# Reshaping a minibinder against shikimate kinase

A phenylalanine on one of the target's helices stands out at this site, because two different binder helices press against it. The target is shikimate kinase from Ignavibacteriota, and the binder is a 73-residue minibinder with three helices. Every structure and effect described here comes from computer prediction, and none has been measured.

Target sequence: MKRDLIFLTGFMASGKSTIGPILANTIGWDFLDLDKVIEEKTNKKIVEIFKEYGEEYFRKLESETLKELTKLSKYVISLGGGTIENEDNLNQMKKSGILVYLETSPEGAYRRLRFKRDRPALLFDDNEPTKEEFLKRINTILNRRLKYYNQADLKINTDNKPVGITVDILVKILRKDFHIEEN

Starting binder: QEEKSFLRRVMKLIDKFLEEAEEVDDYESFWFLVGQFIKKHDMDDEEISLFLEIMIDAFREIMEKRERERERQ

Backbone model:
Amino acid sequence: MKRDLIFLTGFMASGKSTIGPILANTIGWDFLDLDKVIEEKTNKKIVEIFKEYGEEYFRKLESETLKELTKLSKYVISLGGGTIENEDNLNQMKKSGILVYLETSPEGAYRRLRFKRDRPALLFDDNEPTKEEFLKRINTILNRRLKYYNQADLKINTDNKPVGITVDILVKILRKDFHIEEN
Amino acid sequence: QEEKSFLRRVMKLIDKFLEEAEEVDDYESFWFLVGQFIKKHDMDDEEISLFLEIMIDAFREIMEKRERERERQ
């Protein structure tokens, strides 16, 4: 079976928006972000679509846009947060390509997001209640999504790994086990 | 005082929104209020992304809890 599409899913702190373009460049493929494609298609930000038309409308538009993208060849496509929580979307992606789950723990997500934009002086501000609340909320999200993430063709844990290492591991697996055709 | 920590700012905004949306009992009103809240607080794309990820799940859990409580009556 020819598989020349790669779909990246995972929590926002998994690094998929950074890993995606780098992976695509490494194997000579192109990159798309599903949410950005939807925003270009509608000339609206995602939140404006939700506000003006509601979530049901957005999810229909998301599924329709995803179906269009499944017809492409040699693309790495990053998904939105809720894209995989739809069985039809899952089936389409697994039928047309390789679904990759970029796994991060609640602690890994906290670490990545805590250092984002924070200056060195802020890193000594130990706010334990914010950390605890964040970990609790992220754990709840990940637990709810687990049954969908478990349907991915490939899982890579991103905790404590530089992006370059994650991409190197992913490329090796894709070459060996999925026989991707590089450019 | 403006919170300069990305994560602390987003977590405080989540708590503030949930307090303001305490009486919301349907998804349509929820999304309307989310949109207004994001604009009111001038949130940037990265803040919006984290905010939405957490808020969608938090509100869904609240609505499911309220539904279970109604069914027990």
């Amino acid at each position: 079976m020819k598989r020349d599409l790669i779909f990246l899913t995972g929590f926002m702190a998994s690094g998929k928006s950074t890993i995606g373009p780098i992976l695509a460049n490494t194997i000579g493929w192109d990159f798309l972000d599903l949410d950005k494609v939807i925003e270009e298609k509608t000339n609206k930000k995602i939140v404006e679509i939700f506000k003006e038309y509601g979530e049901e409308y957005f999810r229909k538009l998301e599924s329709e846009t995803l179906k269009e993208l499944t017809k492409l060849s040699k693309y790495v496509i990053s998904l939105g947060g809720g894209t995989i929580e739809n069985e039809d979307n899952l089936n389409q992606m697994k039928k047309s390509g390789i679904l990759v789950y970029l796994e991060t723990s609640p602690e890994g997500a906290y670490r990545r997001l805590r250092f984002k934009r924070d200056r060195p002086a802020l890193l000594f501000d130990d706010n334990e209640p914010t950390k605890e609340e964040f970990l609790k909320r992220i754990n709840t999200i990940l637990n709810r999504r687990l049954k969908y993430y478990n349907q991915a063709d490939l899982k890579i844990n991103t905790d404590n790994k530089p992006v370059g290492i994650t991409v190197d591991i992913l490329v090796k697996i894709l070459r060996k086990d999925f026989h991707i055709e590089e450019n | 005082q403006e919170e300069k920590s990305f994560l602390r700012r987003v977590m405080k905004l989540i708590d503030k929104f949930l307090e303001e949306a305490e009486e919301v009992d349907d998804y349509e009103s929820f999304w309307f209020l989310v949109g207004q809240f994001i604009k009111k607080h001038d949130m940037d794309d990265e803040e919006i992304s984290l905010f939405l990820e957490i808020m969608i799940d938090a509100f869904r859990e609240i609505m499911e809890k309220r539904e279970r409580e109604r069914e027990r009556q």

That phenylalanine is target Phe50, met by binder Trp31 and Ile56. Each trial makes one or more swaps in the binder and is compared with the baseline, the best design up to that point.

## Trial 1: E3Y

How does E3Y affect binding? It is predicted to impair it. Neither glutamate nor tyrosine at this binder loop position holds a steady target contact. Elsewhere, binder Ile54 leaves target Ile138 and binder Arg60 nears the like-charged target Arg59, but the link to the swap is unclear.

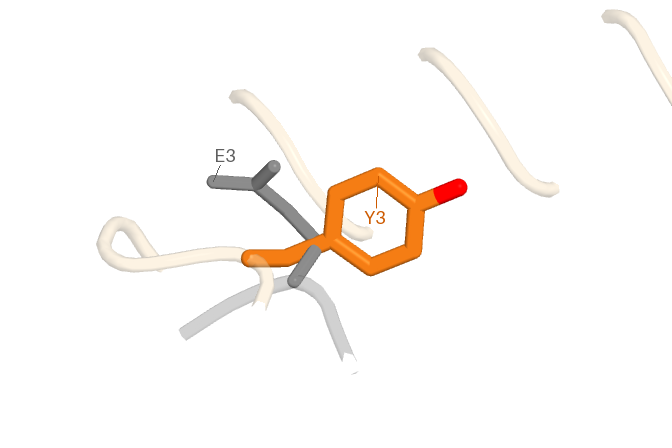
E3Y, with no target residue close enough to draw; close-ups show old side chains in gray, new ones in orange and target residues in blue. Dashes in these pictures mark polar contacts in a single prediction; the description keeps to bonds found in a majority of the models.

## Trial 2: G35Q

Should G35Q keep, gain or lose binding? It is expected to lose some. Gly35, in the binder's second helix, only grazes target Val47 and Lys51, whereas glutamine rests against Lys51. The added contact brings no benefit, perhaps because glycine lets this helix sit closer.

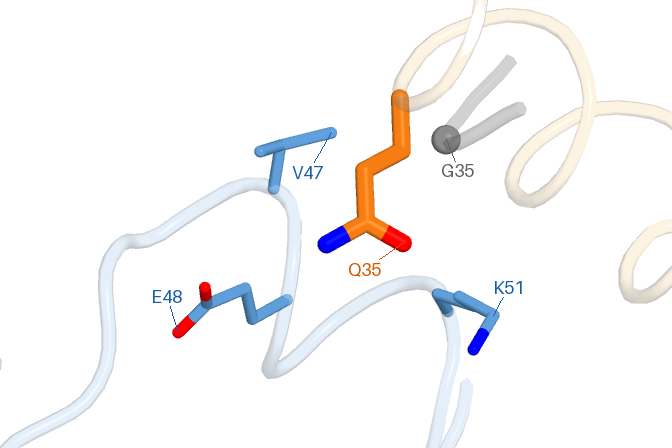
G35Q beside target Val47, Glu48 and Lys51.

## Trial 3: L7K, R8K and E53I

Are these swaps a gain or a loss? The prediction is a large loss, with no reliable placement of the binder. In the baseline, first-helix Leu7 lies against target Tyr110 and Phe134, and Arg8 against target Thr130. Third-helix Glu53 touches target Phe11 and forms a salt bridge with Arg145. Putting charge against aromatic rings and removing a charge pair could both hurt, but their effects cannot be separated here.

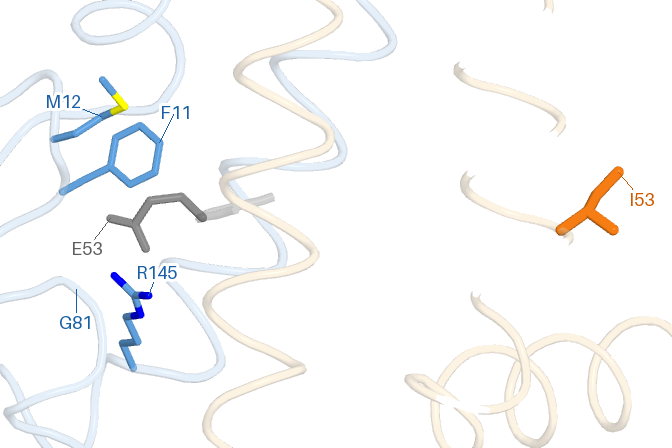
E53I overlaid on the baseline's pose, near target Phe11, Met12, Gly81 and Arg145.

## Trial 4: E53N

Does E53N enhance binding? No, it reduces predicted binding, and the binder's position becomes uncertain. Asparagine is shorter than glutamate and neutral, so it cannot keep the salt bridge to target Arg145. This lone swap suggests that charge, reach or both matter here.

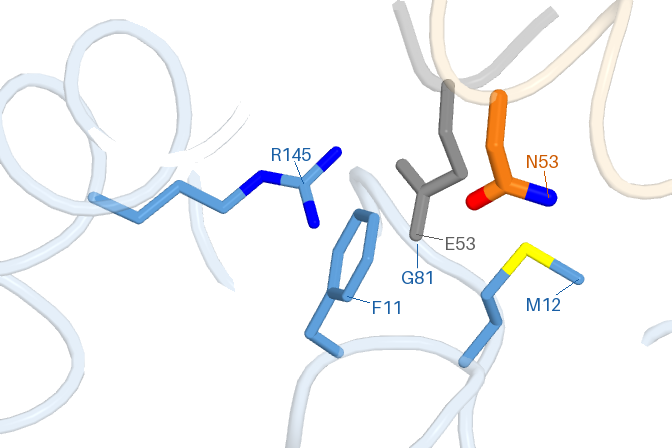
E53N with target Phe11, Met12, Gly81 and Arg145.

## Trial 5: E47Q

What does E47Q do to binding? Modelled binding is impaired. Glu47, in the binder's third helix, pairs with target Arg117, while the similarly sized but neutral glutamine hardly reaches it. The lost attraction probably outweighs a new contact between binder Tyr27 and target Glu55.

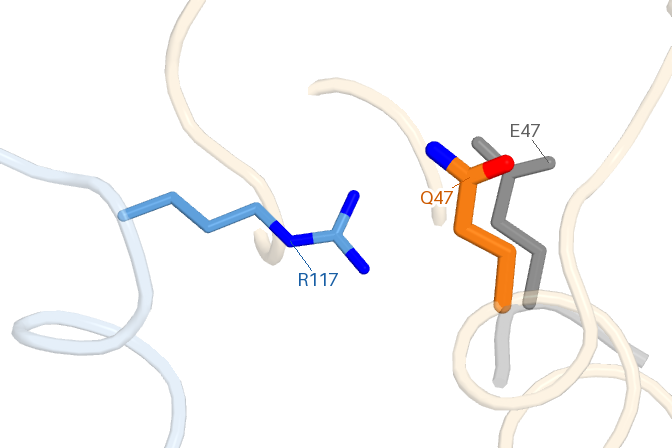
E47Q next to target Arg117.

## Trial 6: A21G, W31D and M43L

Will this variant keep, gain or lose binding? It is predicted to lose a great deal, and no dependable pose emerges. Binder Ala21 and Met43 have no steady target contacts, while second-helix Trp31 leans on target Phe50. Trading that broad ring for a small acid is the obvious suspect, though glycine may also loosen the first helix.

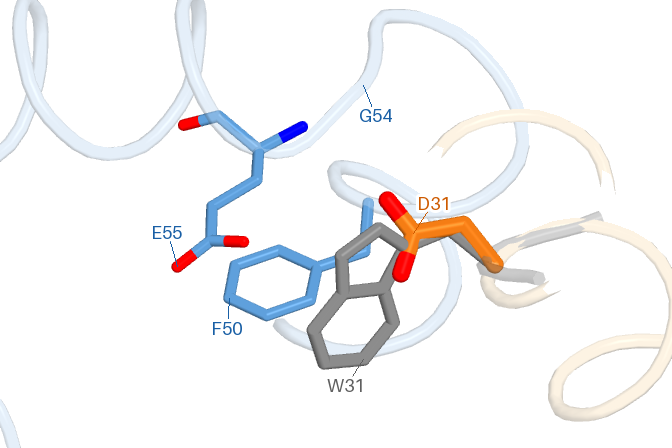
W31D laid onto the baseline's pose, with target Phe50, Gly54 and Glu55.

## Trial 7: K4M, R8G and I38V

Is this combination a gain or a loss? It is a large predicted gain, and all three swaps enter the baseline. Lys4, in the binder's opening loop, sat near the like-charged target Arg119. Methionine instead nestles against target Ala121, Leu122 and Asp126, and its backbone hydrogen-bonds to that of Arg119. Gly8 gives up arginine's contact with target Thr130, while Val38 still touches target Val47.

Binder Glu2 and Ser5 gain hydrogen bonds to target Ala121 and Glu128 respectively, although binder Glu47 loses its salt bridge. Less positive charge and bulk may let the binder's tip settle against the target loop, but no single swap can take the credit.

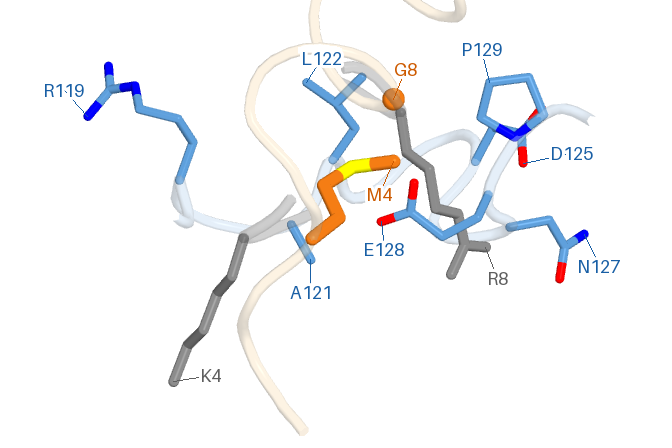
K4M and R8G among target Arg119, Ala121, Leu122, Glu128 and Pro129.

## Trial 8: M4K, K39D and E53Q

Do these swaps enhance binding? No, computed binding falls sharply. Lys4 loses methionine's contacts and only brushes target Asp118, and the backbone bonds from binder Glu2 and Ser5 go too. Gln53 still touches target Phe11 but has only a hydrogen bond to Arg145 in place of a salt bridge. Second-helix Asp39 turns a repulsion with target Lys51 into a salt bridge, apparently too little to compensate.

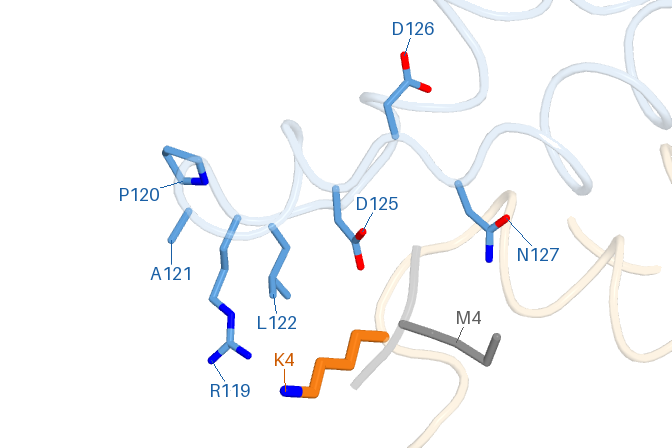
M4K beside target Arg119, Ala121, Leu122 and Asp126.

## Trial 9: E46D

How does binding respond to E46D? It is predicted to improve, and the swap joins the baseline. In the binder's third helix, aspartate keeps glutamate's salt bridges to target Lys116 and Arg117 and also sits snugly against Lys116. The shorter acid may hold the same charges in a closer fit.

The binder's tip rearranges as well. Glu3 pairs with target Arg119 and the Phe6 backbone bonds to target Asp118, while Glu2 and Met4 lose their backbone bonds.

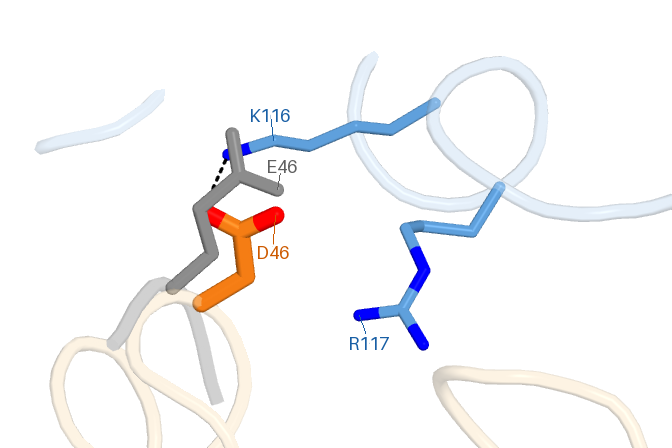
E46D with target Lys116 and Arg117.

## Trial 10: G35Y

Is G35Y likely to keep, gain or lose binding? The model expects a loss. Tyrosine covers target Val47, Glu48 and Lys51, far more than glycine does, but binder Met11 slips off target Thr130 and Glu133, and Phe6 loses its bond to target Asp118. As with glutamine, bulk here may disturb the overall fit.

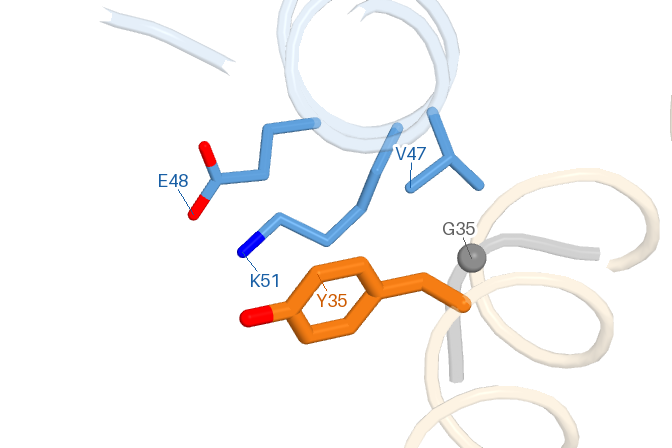
G35Y against target Val47, Glu48 and Lys51.

## Trial 11: G8N

Is G8N a gain or a loss? By prediction, it is a loss. Glycine only skims target Glu128 and Thr130, whereas asparagine touches Thr130 and hydrogen-bonds to it. However, binder Ser5 loses its bond to Glu128, so a side chain here may crowd the target loop.

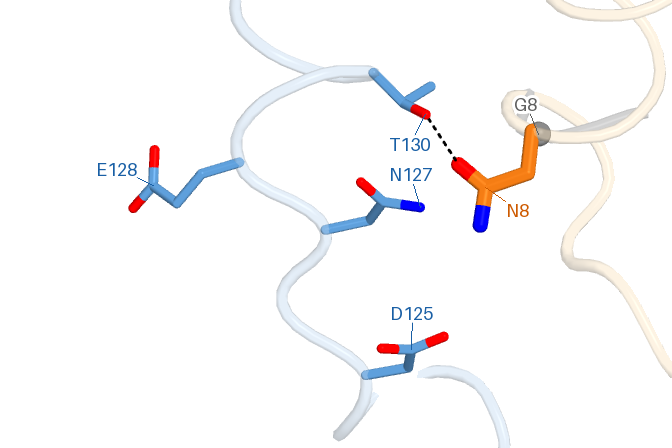
G8N near target Asp125, Asn127, Glu128 and Thr130.

## Trial 12: E2K

Does E2K enhance binding? No, predicted binding is essentially unaltered, and the baseline stays. Neither residue at this binder loop position has a steady target partner, which probably explains why reversing the charge matters so little.

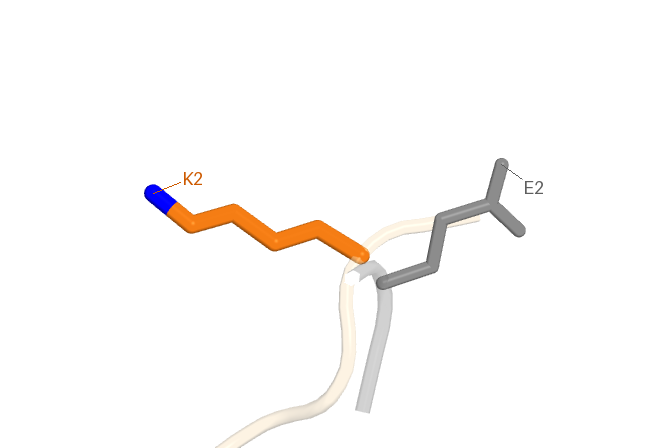
E2K, with no target residue near enough to show.

## Trial 13: S5R, D44L and D46Q

What becomes of binding with these swaps? It is predicted to be severely impaired, and the binder shifts. Arg5 gives up serine's bond to target Glu128 and approaches the positive Arg117. Loop residue Leu44 touches target Asp118 and Arg119 but loses aspartate's salt bridge to Arg117. Gln46 has a hydrogen bond to target Lys116 in place of two salt bridges. Together, the swaps plausibly spoil the charge match with this basic patch.

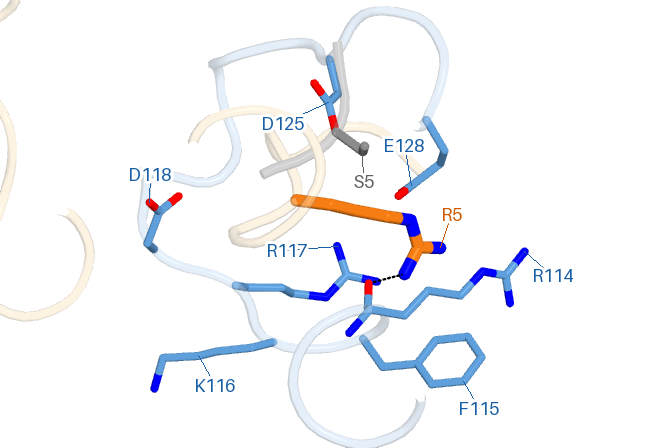
S5R near target Lys116, Arg117, Asp118 and Glu128.

## Trial 14: D15R, W31L and G35E

Should this variant keep, gain or lose binding? A heavy loss is expected, with no trustworthy pose. First-helix Asp15 lies near target Glu133 and pairs with Arg137, so arginine would turn that pair into a repulsion. Leucine offers less surface than Trp31 to target Phe50, Gly54 and Glu55, and glutamate adds bulk near target Val47 and Lys51. Any of the three could contribute.

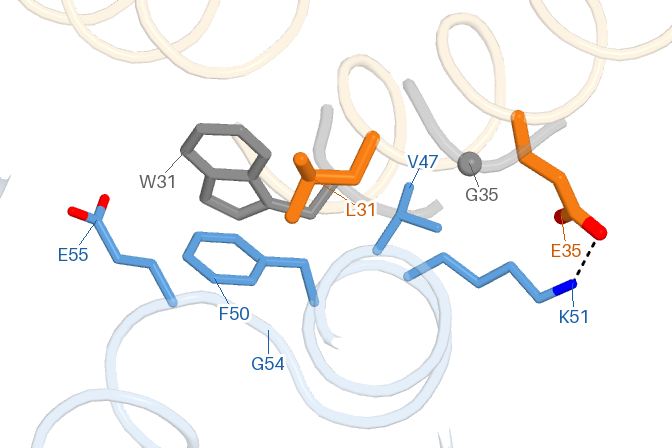
W31L and G35E with target Val47, Phe50, Lys51, Gly54 and Glu55.

## Trial 15: W31Y, D42N and R66K

Do these swaps amount to a gain or a loss? They come out as a predicted loss. Tyr31 keeps tryptophan's contacts with target Phe50 and Glu55 and adds a hydrogen bond to Glu55, but both it and binder Tyr27 leave target Gly54. Binder positions 42 and 66 have no steady target contact before or after, which points toward the ring swap without isolating it.

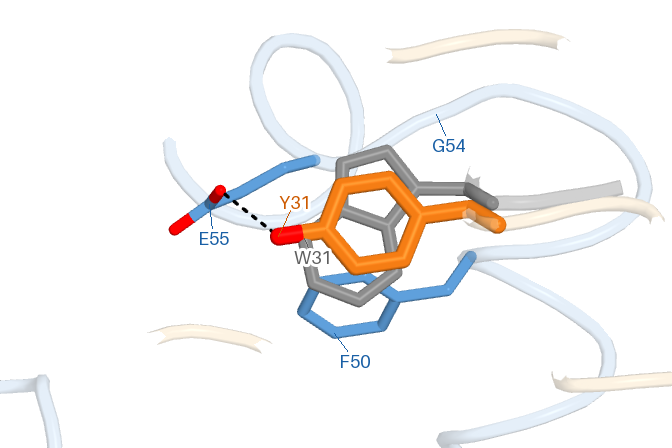
W31Y with target Phe50, Gly54 and Glu55.

## Trial 16: W31Y

Does W31Y alone enhance binding? No, it reduces modelled binding by itself. Tyrosine again bonds to target Glu55 but misses Gly54, and binder Tyr27 loses its Gly54 contact and its bond to the Glu55 backbone. Tryptophan's larger ring seems to fill this surface better and support its neighbour.

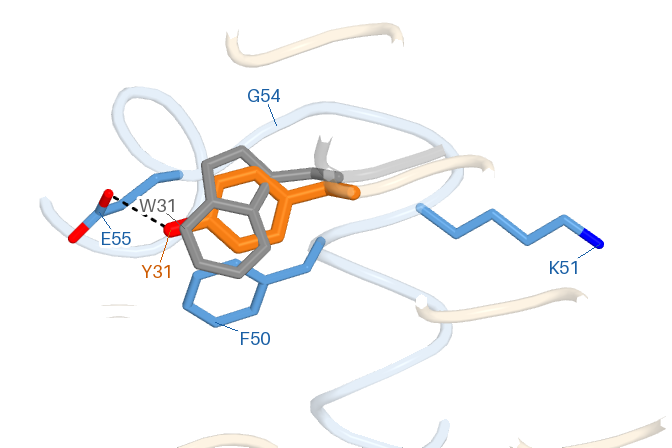
W31Y beside target Phe50, Lys51, Gly54 and Glu55.

## Trial 17: W31R

How does W31R change binding? It is predicted to impair it greatly. Arginine lies along target Phe50, Lys51 and Gly54 and hydrogen-bonds to the backbone of the first two, but gives up tryptophan's contact with Glu55. Farther away, binder Glu3 loses its salt bridge to target Arg119. A flexible, charged chain appears to be a poor substitute for a broad, rigid ring.

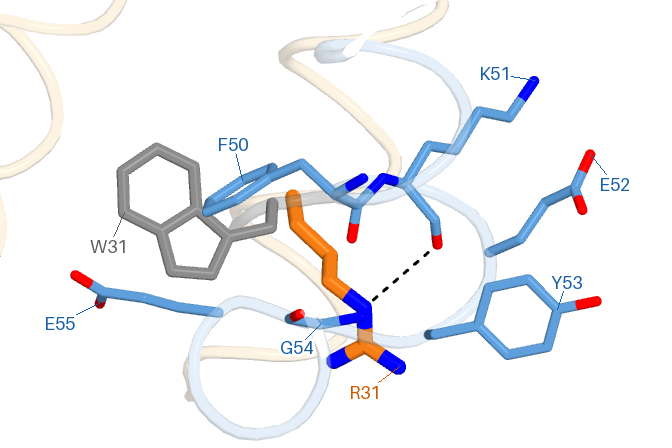
W31R among target Phe50, Lys51, Gly54 and Glu55.

## What this target wants

The best design comes from trial 9 and carries K4M, R8G, I38V and E46D. It is predicted to bind far better than the start, with a confidently modelled interface.

Final binder: QEEMSFLGRVMKLIDKFLEEAEEVDDYESFWFLVGQFVKKHDMDDDEISLFLEIMIDAFREIMEKRERERERQ

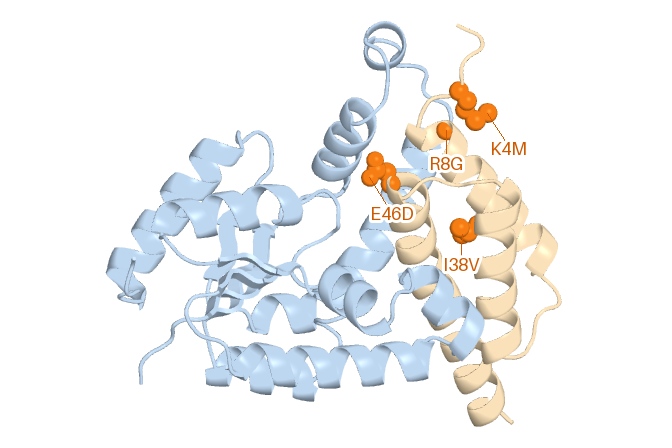
The final complex, with the target in pale blue, the binder in pale orange and side chains that differ from the start as orange spheres.

The predictions favor tryptophan at binder position 31, covering target Phe50, Gly54 and Glu55, with binder Leu52 and Ile56 also on Phe50. Binder Phe6, Leu7, Met11 and Leu50 form a second nonpolar patch over target Leu113 and Phe134, though none is tested alone.

They also favor acids facing the target's basic residues: aspartate at binder position 46 for Lys116 and Arg117, and glutamate at 53 for Arg145. Binder Glu3, Asp15, Asp44 and Asp57 add salt bridges to target Arg119, Arg137, Arg117 and Arg144 respectively. Glycine is preferred at binder positions 8 and 35, probably for the room it leaves. Met4 and Val38 belong to a favorable combination, but their individual worth is unresolved.

The predictions argue against neutralising the binder's acids, placing positive charge near target Arg117 and Arg119, replacing Trp31, or enlarging either glycine. An extra local contact often comes with a poorer fit elsewhere on this target.